# Minibinder design against bacterial dephospho-CoA kinase

The target is bacterial dephospho-CoA kinase: MSNNLRRLIGITGGIATGKSTVSQYLADTYKLPILDADLYAREAVQTNSPILFNIFKRYGDRVQLPDGSLNRKQLGEIIFNNLEEKNWLESQIHPYVRERFQSEIERTDARTIALVIPLLFEAKMTDLITEIWLIYCSFQEQIRRLIERDKLSKEQAIARIQSQIPIEEKVAWADVILDNSSTLENLFRQIDDAFCQSTNLK

Starting binder: MSEIDFEELEREAFRQLERLGLFGIFEAIFDDPVKLAVANKVEARYGVSLEEAERRYEEWRRRNGSGYSRRRR

Predicted structure:
């Protein structure tokens, strides 16, 4: 019953598009459970995790602190200077994040669940969800937000935006597009329409 | 002894992290990947320990209002 009738909303979007604003509104207004890919990524490298064991096996004592936890500074030195090692670490973490989503979906009894997955398409996690919500804002607005909130130069903001899969490709894959280029009131109206419209089309 | 140009190192760190695809899920793992990238560059170029490089970068960032925030993802 619950899995066959579940509505699994995947929330994704480029940098500075407002994913947390959308997820918070869904939690507050519709009381949805919110599952977060970033939380599971942090879990993946916590003390005693199977992935942490694999990290220690690969890199040795240099990435281990005396208390058995991950030396994140030393891991960063390896990852930031070596694409092959970055790819290996991703190959460890992405399957763990996927499994954590699957187990939390099974454990959660709500009919509708929101999953926040910033890299939904890049990590190939679309099979976890039934409905893709892409948060969009204009190139100019992304730049403005990165400059104002993250203290980036204009050139830095442009580089950040251009490092992701182009928004035009993601638009073609999304079921719902939320435009966050204007006011919060307009964004919230679009959320309400998207959430309630799917219910109306039963 | 050369004065450390943290503004330029910060720009380099942003470029490096983006070309390697290290923003996104890795921001969750590394708490402050820009700081780590800047500190690595300072250690390599100036011989300052990673701990001291981070401390100096954090101080510079605080004074200049510049920086990256993980909470804005």
């Amino acid at each position: 019953m619950s899995n066959n009738l579940r509505r699994l909303i995947g929330i994704t979007g480029g940098i500075a598009t407002g994913k947390s604003t959308v997820s918070q509104y869904l939690a507050d207004t519709y009381k949805l459970p919110i599952l977060d890919a970033d939380l599971y990524a942090r879990e993946a490298v916590q003390t005693n995790s199977p992935i942490l064991f694999n990290i220690f096996k690969r890199y040795g004592d240099r990435v281990q602190l005396p208390d058995g936890s991950l030396n994140r500074k030393q891991l960063g030195e390896i990852i930031f200077n070596n694409l092959e090692e970055k790819n290996w670490l991703e190959s460890q973490i992405h399957p763990y994040v996927r499994e954590r989503f699957q187990s939390e979906i099974e454990r959660t009894d709500a009919r509708t669940i929101a999953l926040v997955i910033p890299l939904l398409f890049e990590a190939k996690m679309t099979d976890l969800i039934t409905e893709i919500w892409l948060i969009y804002c204009s190139f100019q607005e992304q730049i403005r937000r990165l400059i104002e909130r993250d203290k980036l130069s204009k050139e830095q903001a442009i580089a950040r935006i251009q490092s992701q899969i182009p928004i035009e490709e993601k638009v073609a894959w999304a079921d719902v597009i939320l435009d966050n280029s204007s006011t919060l009131e307009n964004l919230f109206r679009q959320i309400d329409d998207a959430f309630c419209q799917s219910t109306n089309l039963k | 002894m050369s004065e450390i140009d943290f503004e330029e190192l910060e720009r380099e760190a942003f470029r490096q992290l983006e070309r390697l695809g290290l923003f996104g899920i890795f921001e969750a793992i590394f708490d402050d990947p820009v700081k780590l990238a800047v500190a690595n560059k300072v250690e390599a170029r100036y011989g300052v320990s990673l701990e001291e490089a981070e401390r100096r970068y954090e101080e510079w960032r605080r004074r200049n209002g510049s920086g990256y925030s993980r909470r804005r993802r």

All structures and outcomes here are computed predictions, and none has been measured.

1. L20W/G24L. Binder Leu20 rests on target Phe80 and Leu83, while Gly24 grazes target Leu119. The variant scores level with the start, which remains the running best. Trp20 adds target Asn82, but binder Phe26 loses target Leu89 and Glu90, so gains may offset losses.

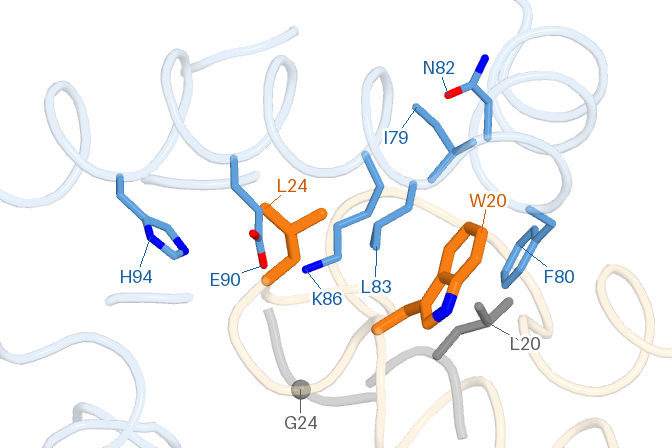
L20W/G24L, with old side chains gray, new ones orange and target residues blue, including Phe80, Leu83 and Lys86. Throughout, dashed lines are the polar contacts of just the one model drawn; the text goes by what most predictions agree on, which may be fewer bonds.

2. L20Y/F26N/E54R. Binder Leu20 touches target Phe80 and Leu83, Phe26 meets target Lys86, Leu89 and Glu90, and Glu54 pairs with target Lys73. The variant underperforms in silico and cannot be placed reliably. Losing a hydrophobic ring and reversing a paired charge are both plausible causes.

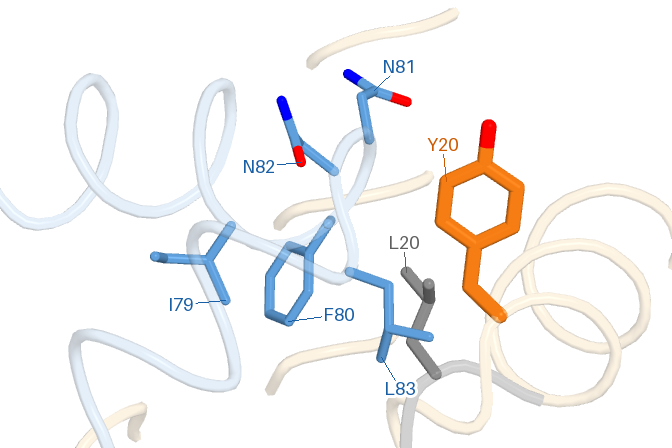
L20Y beside target Phe80 and Leu83.

3. L22F/I25L. Binder Leu22 contacts target Ile79, Phe80 and Lys86, and Ile25 contacts target Ala41 and His94. The prediction is essentially unchanged. Phe22 gives up Lys86 and Leu25 keeps both partners, suggesting that these hydrophobic swaps preserve the packing that matters.

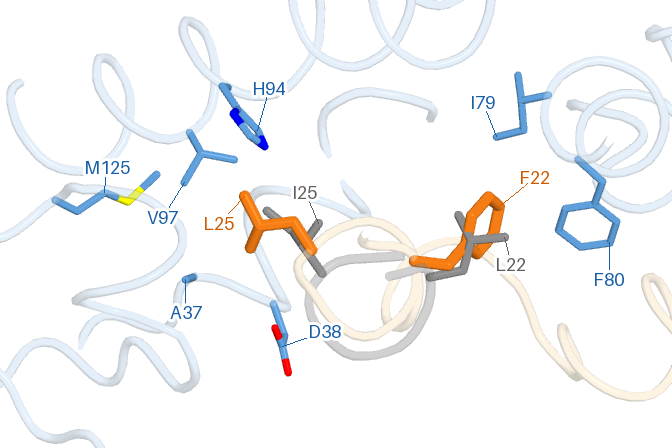
L22F/I25L with target Ile79, Phe80 and His94.

4. F14L/L22F. Binder Phe14, in helix 1, lies against target Leu152 and Gln156, and Leu22 against target Ile79, Phe80 and Lys86. This variant roughly ties the running best. Leu14 exchanges Leu152 for target Ala159, perhaps an even trade, and Phe22 again drops Lys86.

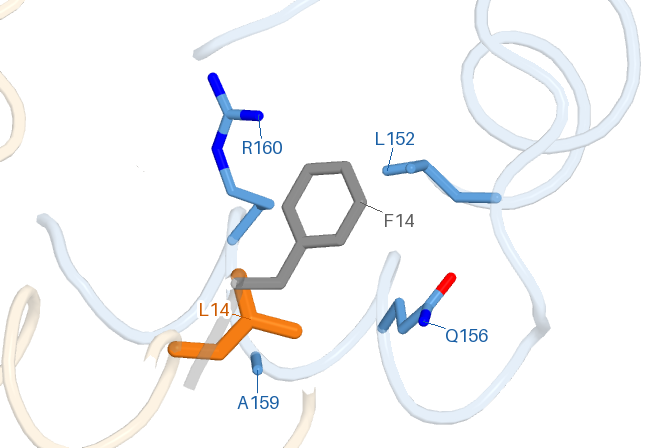
F14L near target Leu152, Gln156 and Ala159.

5. N40Y/S69R. Binder Asn40, in helix 3, skims target Gly76, Glu77 and Phe80, and Ser69 skims target Asp150. The mutations are predicted to be neutral. Tyr40 now lies against all three of its neighbors and adds hydrogen bonding, so the contacts do not explain the lack of gain.

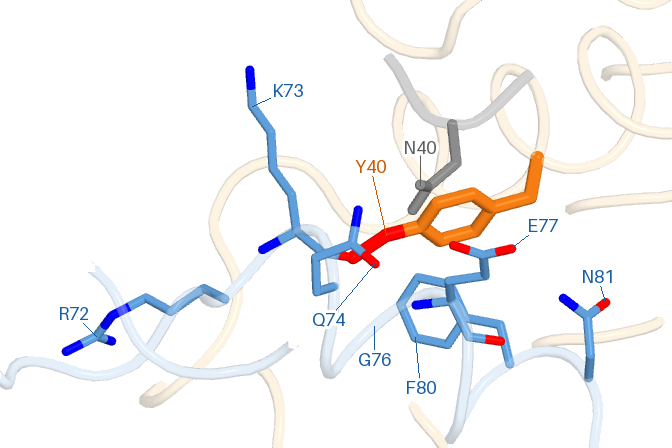
N40Y with target Lys73, Gly76, Glu77 and Phe80.

6. E18Y/G24L/A28E. Binder Glu18 hydrogen-bonds to the backbone of target Arg160, Gly24 grazes target Leu119, and Ala28 meets target Asp38. The variant scores below the running best, with no dependable placement. Glu28 would put a negative charge beside Asp38, a possible cause that this combination cannot isolate.

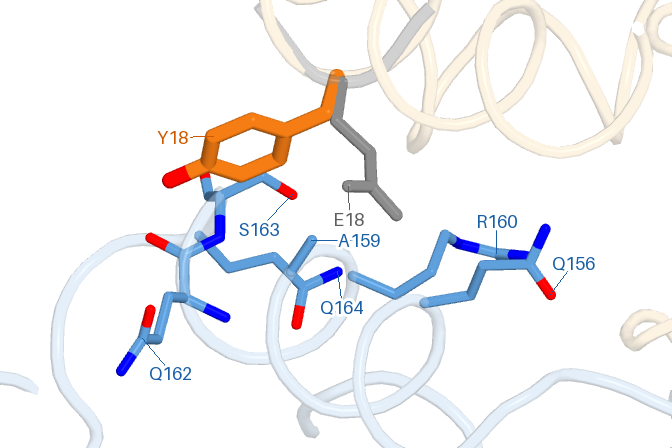
E18Y laid onto the earlier pose, near target Arg160 and Ser163.

7. L22M/N40L. Binder Leu22 sits on target Ile79, Phe80 and Lys86, while Asn40 only brushes target Gly76, Glu77 and Phe80. The pair outperforms the start in silico and becomes the running best. Met22 keeps Ile79 and Phe80, Leu40 settles against Glu77, and binder Ile25 gains target Ile93. Flexible methionine or nonpolar leucine may fit this target helix better, but neither is tested alone.

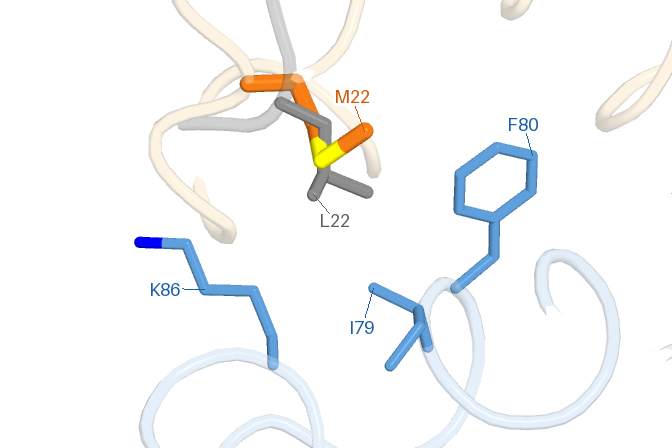
L22M beside target Ile79, Phe80 and Lys86.

8. G21N/I29L/L36I. Binder Gly21, in a loop, lies near target Lys86; Ile29 touches target Val45 and Ile93, and Leu36 target Lys73 and Phe80. The variant scores above the running best and replaces it. The backbone of Asn21 hydrogen-bonds to Lys86, Leu29 keeps Val45, and Ile36 largely withdraws. The binder shifts, bringing its Ile25 onto target Leu89 and its Phe26 onto target Gly76 and Phe80. This reseating of helix 2 may account for the gain.

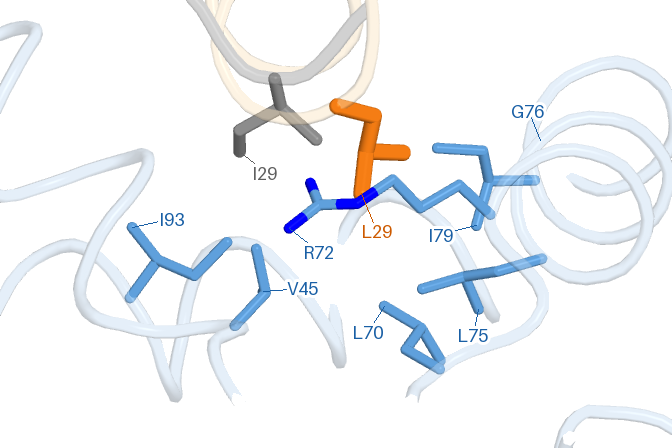
I29L among target Val45, Arg72, Leu75 and Ile93.

9. I25Y/G67Y. Binder Ile25 nestles among target Ile79, Leu89, Glu90 and Ile93, and Gly67 brushes target Asp150 and Lys151. These mutations are expected to hurt greatly. In a shifted pose, Tyr25 meets target Ala37, Ala41, His94 and Leu119, while Tyr67 has no lasting partner. Tyrosine is probably too large or polar for the site that isoleucine filled.

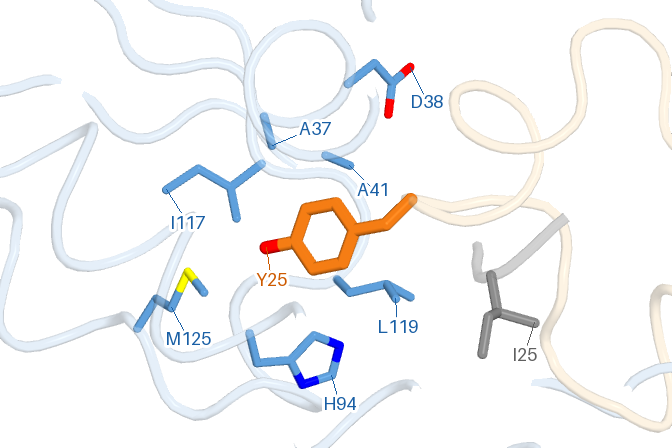
I25Y near target Ala41, His94 and Leu119, with the old binder laid onto the new pose.

10. Q16R/A28S/S66G. Binder Gln16 hydrogen-bonds to the backbone of target Phe80, Ala28 touches target Ala41, and Ser66 grazes target Lys151. The variant scores far below the running best and has no trustworthy pose. A hydroxyl at position 28 may suit the nonpolar contact poorly, though the cause is unresolved.

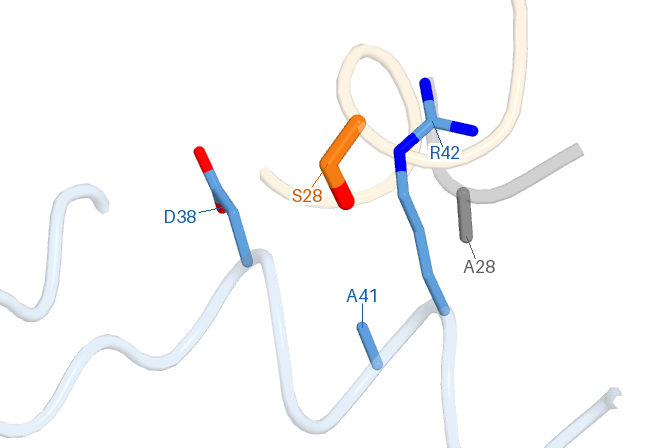
A28S with target Asp38, Ala41 and Arg42.

11. A28W/R72Q. Binder Ala28 faces target Ala41, and binder Arg72 skims target Asp150. In silico, the pair underperforms badly. Trp28 reaches the target's Arg42, Val45 and Arg72, but the binder moves, its Met22 leaving target Phe80 and its Phe23 leaving target Arg160. The bulky ring likely pushes helix 2 out of position.

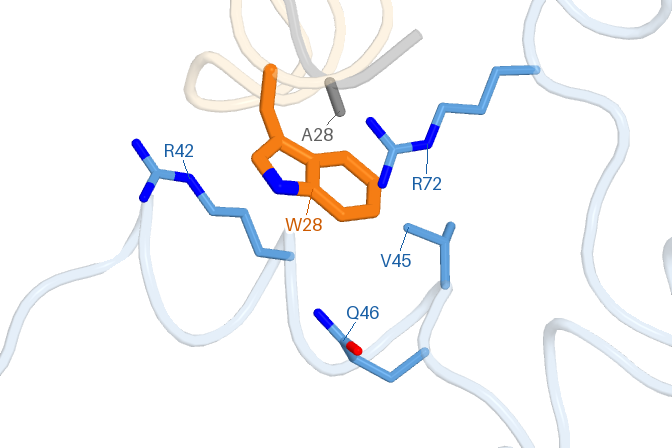
A28W near target Arg42, Val45 and Arg72, with the old binder laid onto the new pose.

12. L17P/A37L/L50F. Binder Leu17 and Ala37 both touch target Phe80, and Leu50 touches target Lys73. The variant falls far below the running best, and its placement is uncertain. Proline probably disrupts helix 1, and the two larger side chains could add crowding.

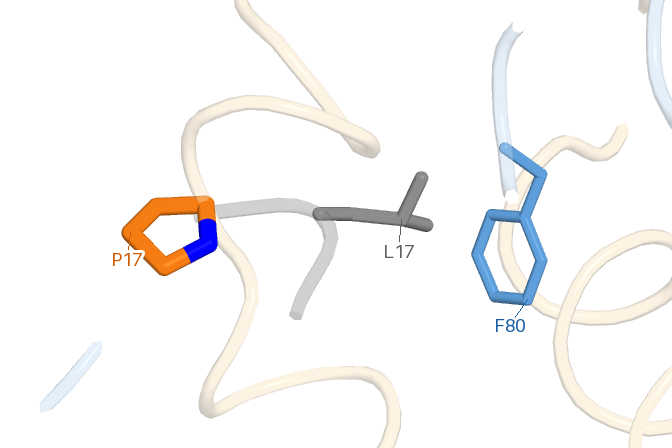
L17P laid onto the earlier pose, beside target Phe80.

13. F30I/A37P/R71S. Binder Phe30 covers target Arg72, Lys73 and Gly76, Ala37 meets target Phe80, and Arg71 has no stable partner. The combination is expected to hurt. Ile30 loses Lys73, and although Pro37 still touches Phe80, binder Gln16 loses its hydrogen bond there. Reduced coverage or proline strain in helix 3 could be responsible.

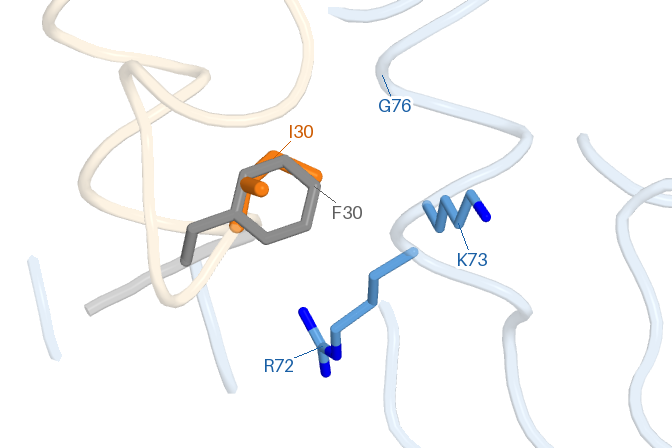
F30I against target Arg72, Lys73 and Gly76.

14. N21S/F23D. Binder Asn21 bonds through its backbone to target Lys86, and Phe23 lies against target Arg160. The variant scores far below the running best. The pose shifts and both contacts go, leaving Ser21 near target Ser163 and Asp23 hydrogen-bonded to target Gln164. Aspartate may be a poor substitute for a flat ring against arginine.

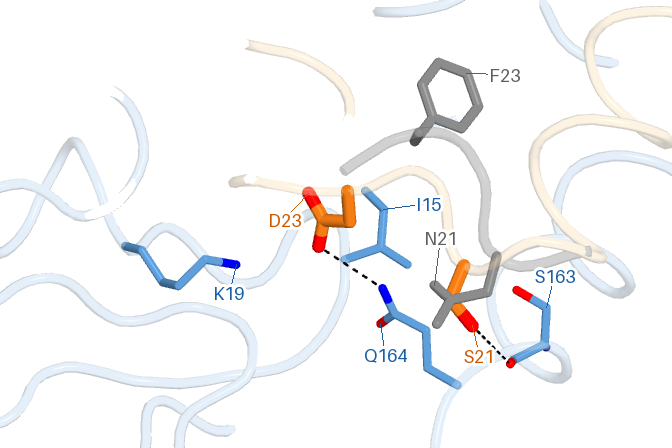
N21S/F23D near target Ser163 and Gln164, with the old binder laid onto the new pose.

15. E10D/F14A/S69T. Binder Phe14 now rests on target Arg160, while Glu10 and Ser69 brush target Gln156 and Asp150, respectively. The set is expected to hurt substantially. Asp10 hydrogen-bonds to Gln156, but Ala14 scarcely reaches Arg160 and the binder shifts. Since leucine was tolerated at position 14 in an earlier design, lost hydrophobic bulk is a reasonable suspect.

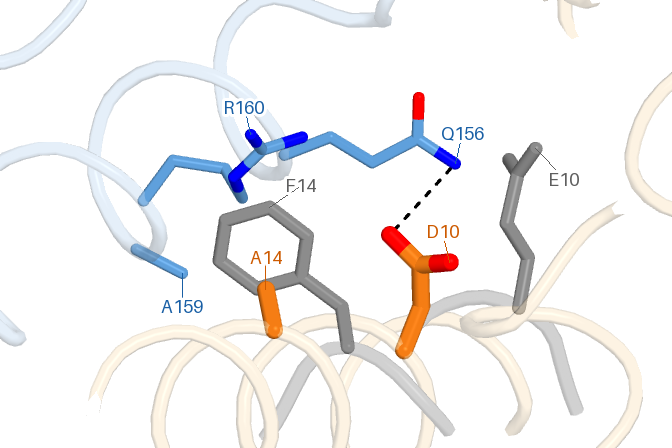
E10D/F14A with target Gln156, Ala159 and Arg160.

16. F23D/L40I/S69K. Binder Phe23 contacts target Arg160, Leu40 contacts target Glu77 and Phe80, and Ser69 grazes target Asp150. The variant underperforms in silico by a wide margin. Asp23 forms a salt bridge with Arg160, Ile40 keeps both partners, and Lys69 finds none. Both variants carrying F23D fare poorly, suggesting that charge pairing cannot replace the ring, although neither isolates the mutation.

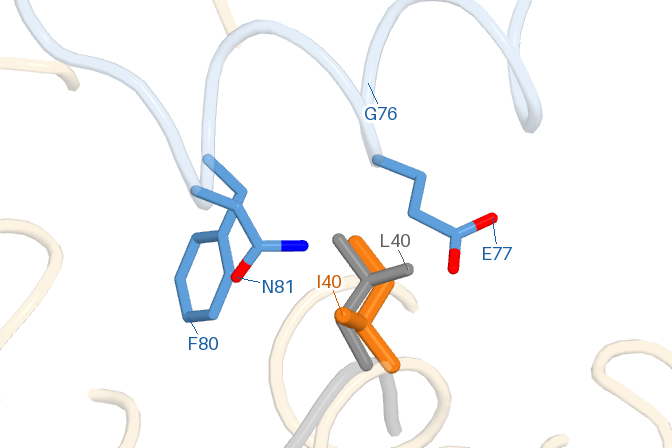
L40I beside target Glu77 and Phe80.

17. F14W/Q16D/F26P. Binder Phe14 touches target Arg160, Gln16 bonds to target Phe80, and Phe26 covers target Gly76, Ile79 and Phe80. The result lies far below the running best. The binder docks differently, with Trp14 on target Leu152, Ala159 and Arg160, Asp16 paired with target Lys86, and Pro26 on target Arg42. Proline removes a central ring and probably distorts helix 2.

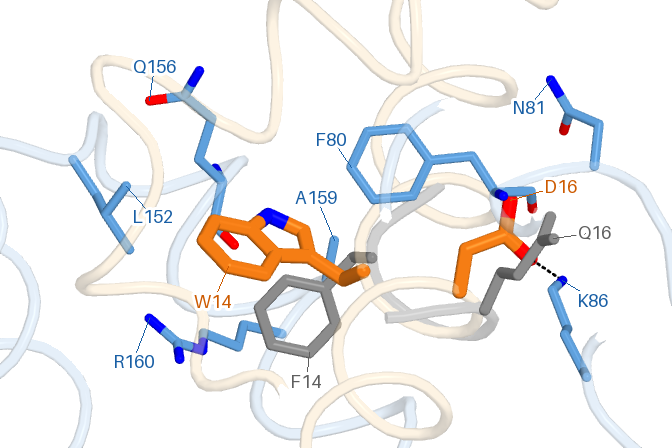
F14W/Q16D near target Lys86, Gln156 and Arg160, with the old binder laid onto the new pose.

18. Q16R/E18L. Binder Gln16 touches target Phe80 and bonds to its backbone, while Glu18 lies against target Arg160. The variant scores above the running best and takes its place. Arg16 preserves both Phe80 interactions, and Leu18 keeps Arg160 while adding target Ala159. Extra nonpolar packing may help, though the two mutations are not separated. Q16R also appears in variant 10, so that loss probably involves its companions.

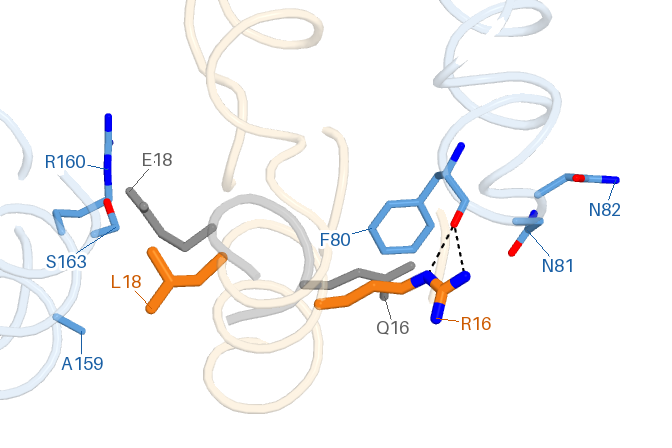
Q16R/E18L with target Phe80, Ala159 and Arg160.

Variant 18 is the best overall. It carries Q16R/E18L/G21N/L22M/I29L/L36I/N40L, scores far above the start and has a confidently predicted interface.

Final binder: MSEIDFEELEREAFRRLLRLNMFGIFEALFDDPVKIAVALKVEARYGVSLEEAERRYEEWRRRNGSGYSRRRR

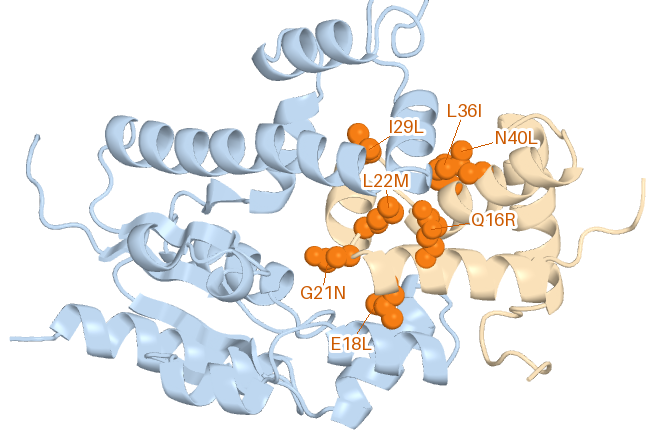
The final complex, with the target pale blue, the binder pale orange and side chains that differ from the start as orange spheres.

The predictions favor a binder that surrounds target Phe80 with nonpolar side chains, here Leu17, Met22, Phe26, Ala37 and Leu40, while position 16 hydrogen-bonds to its backbone. Alongside, they favor aliphatic residues at binder position 25, against target Ile79, Leu89 and Ile93, and at 29, against target Val45 and Leu75. Binder Phe30 and Glu54 engage target Lys73, and the binder backbone bonds to target Lys86 and Arg72. At target Arg160, the preferred arrangement is hydrophobic bulk from binder positions 14, 18 and 23, beside a salt bridge from Glu27.

The predictions also favor keeping alanine at binder position 28. They disfavor variants with proline in the contacting helices, tyrosine at 25, aspartate at 23, alanine at 14 or no ring at 26, though each of these comes with other mutations. A new hydrogen bond or salt bridge is not expected to make up for lost packing.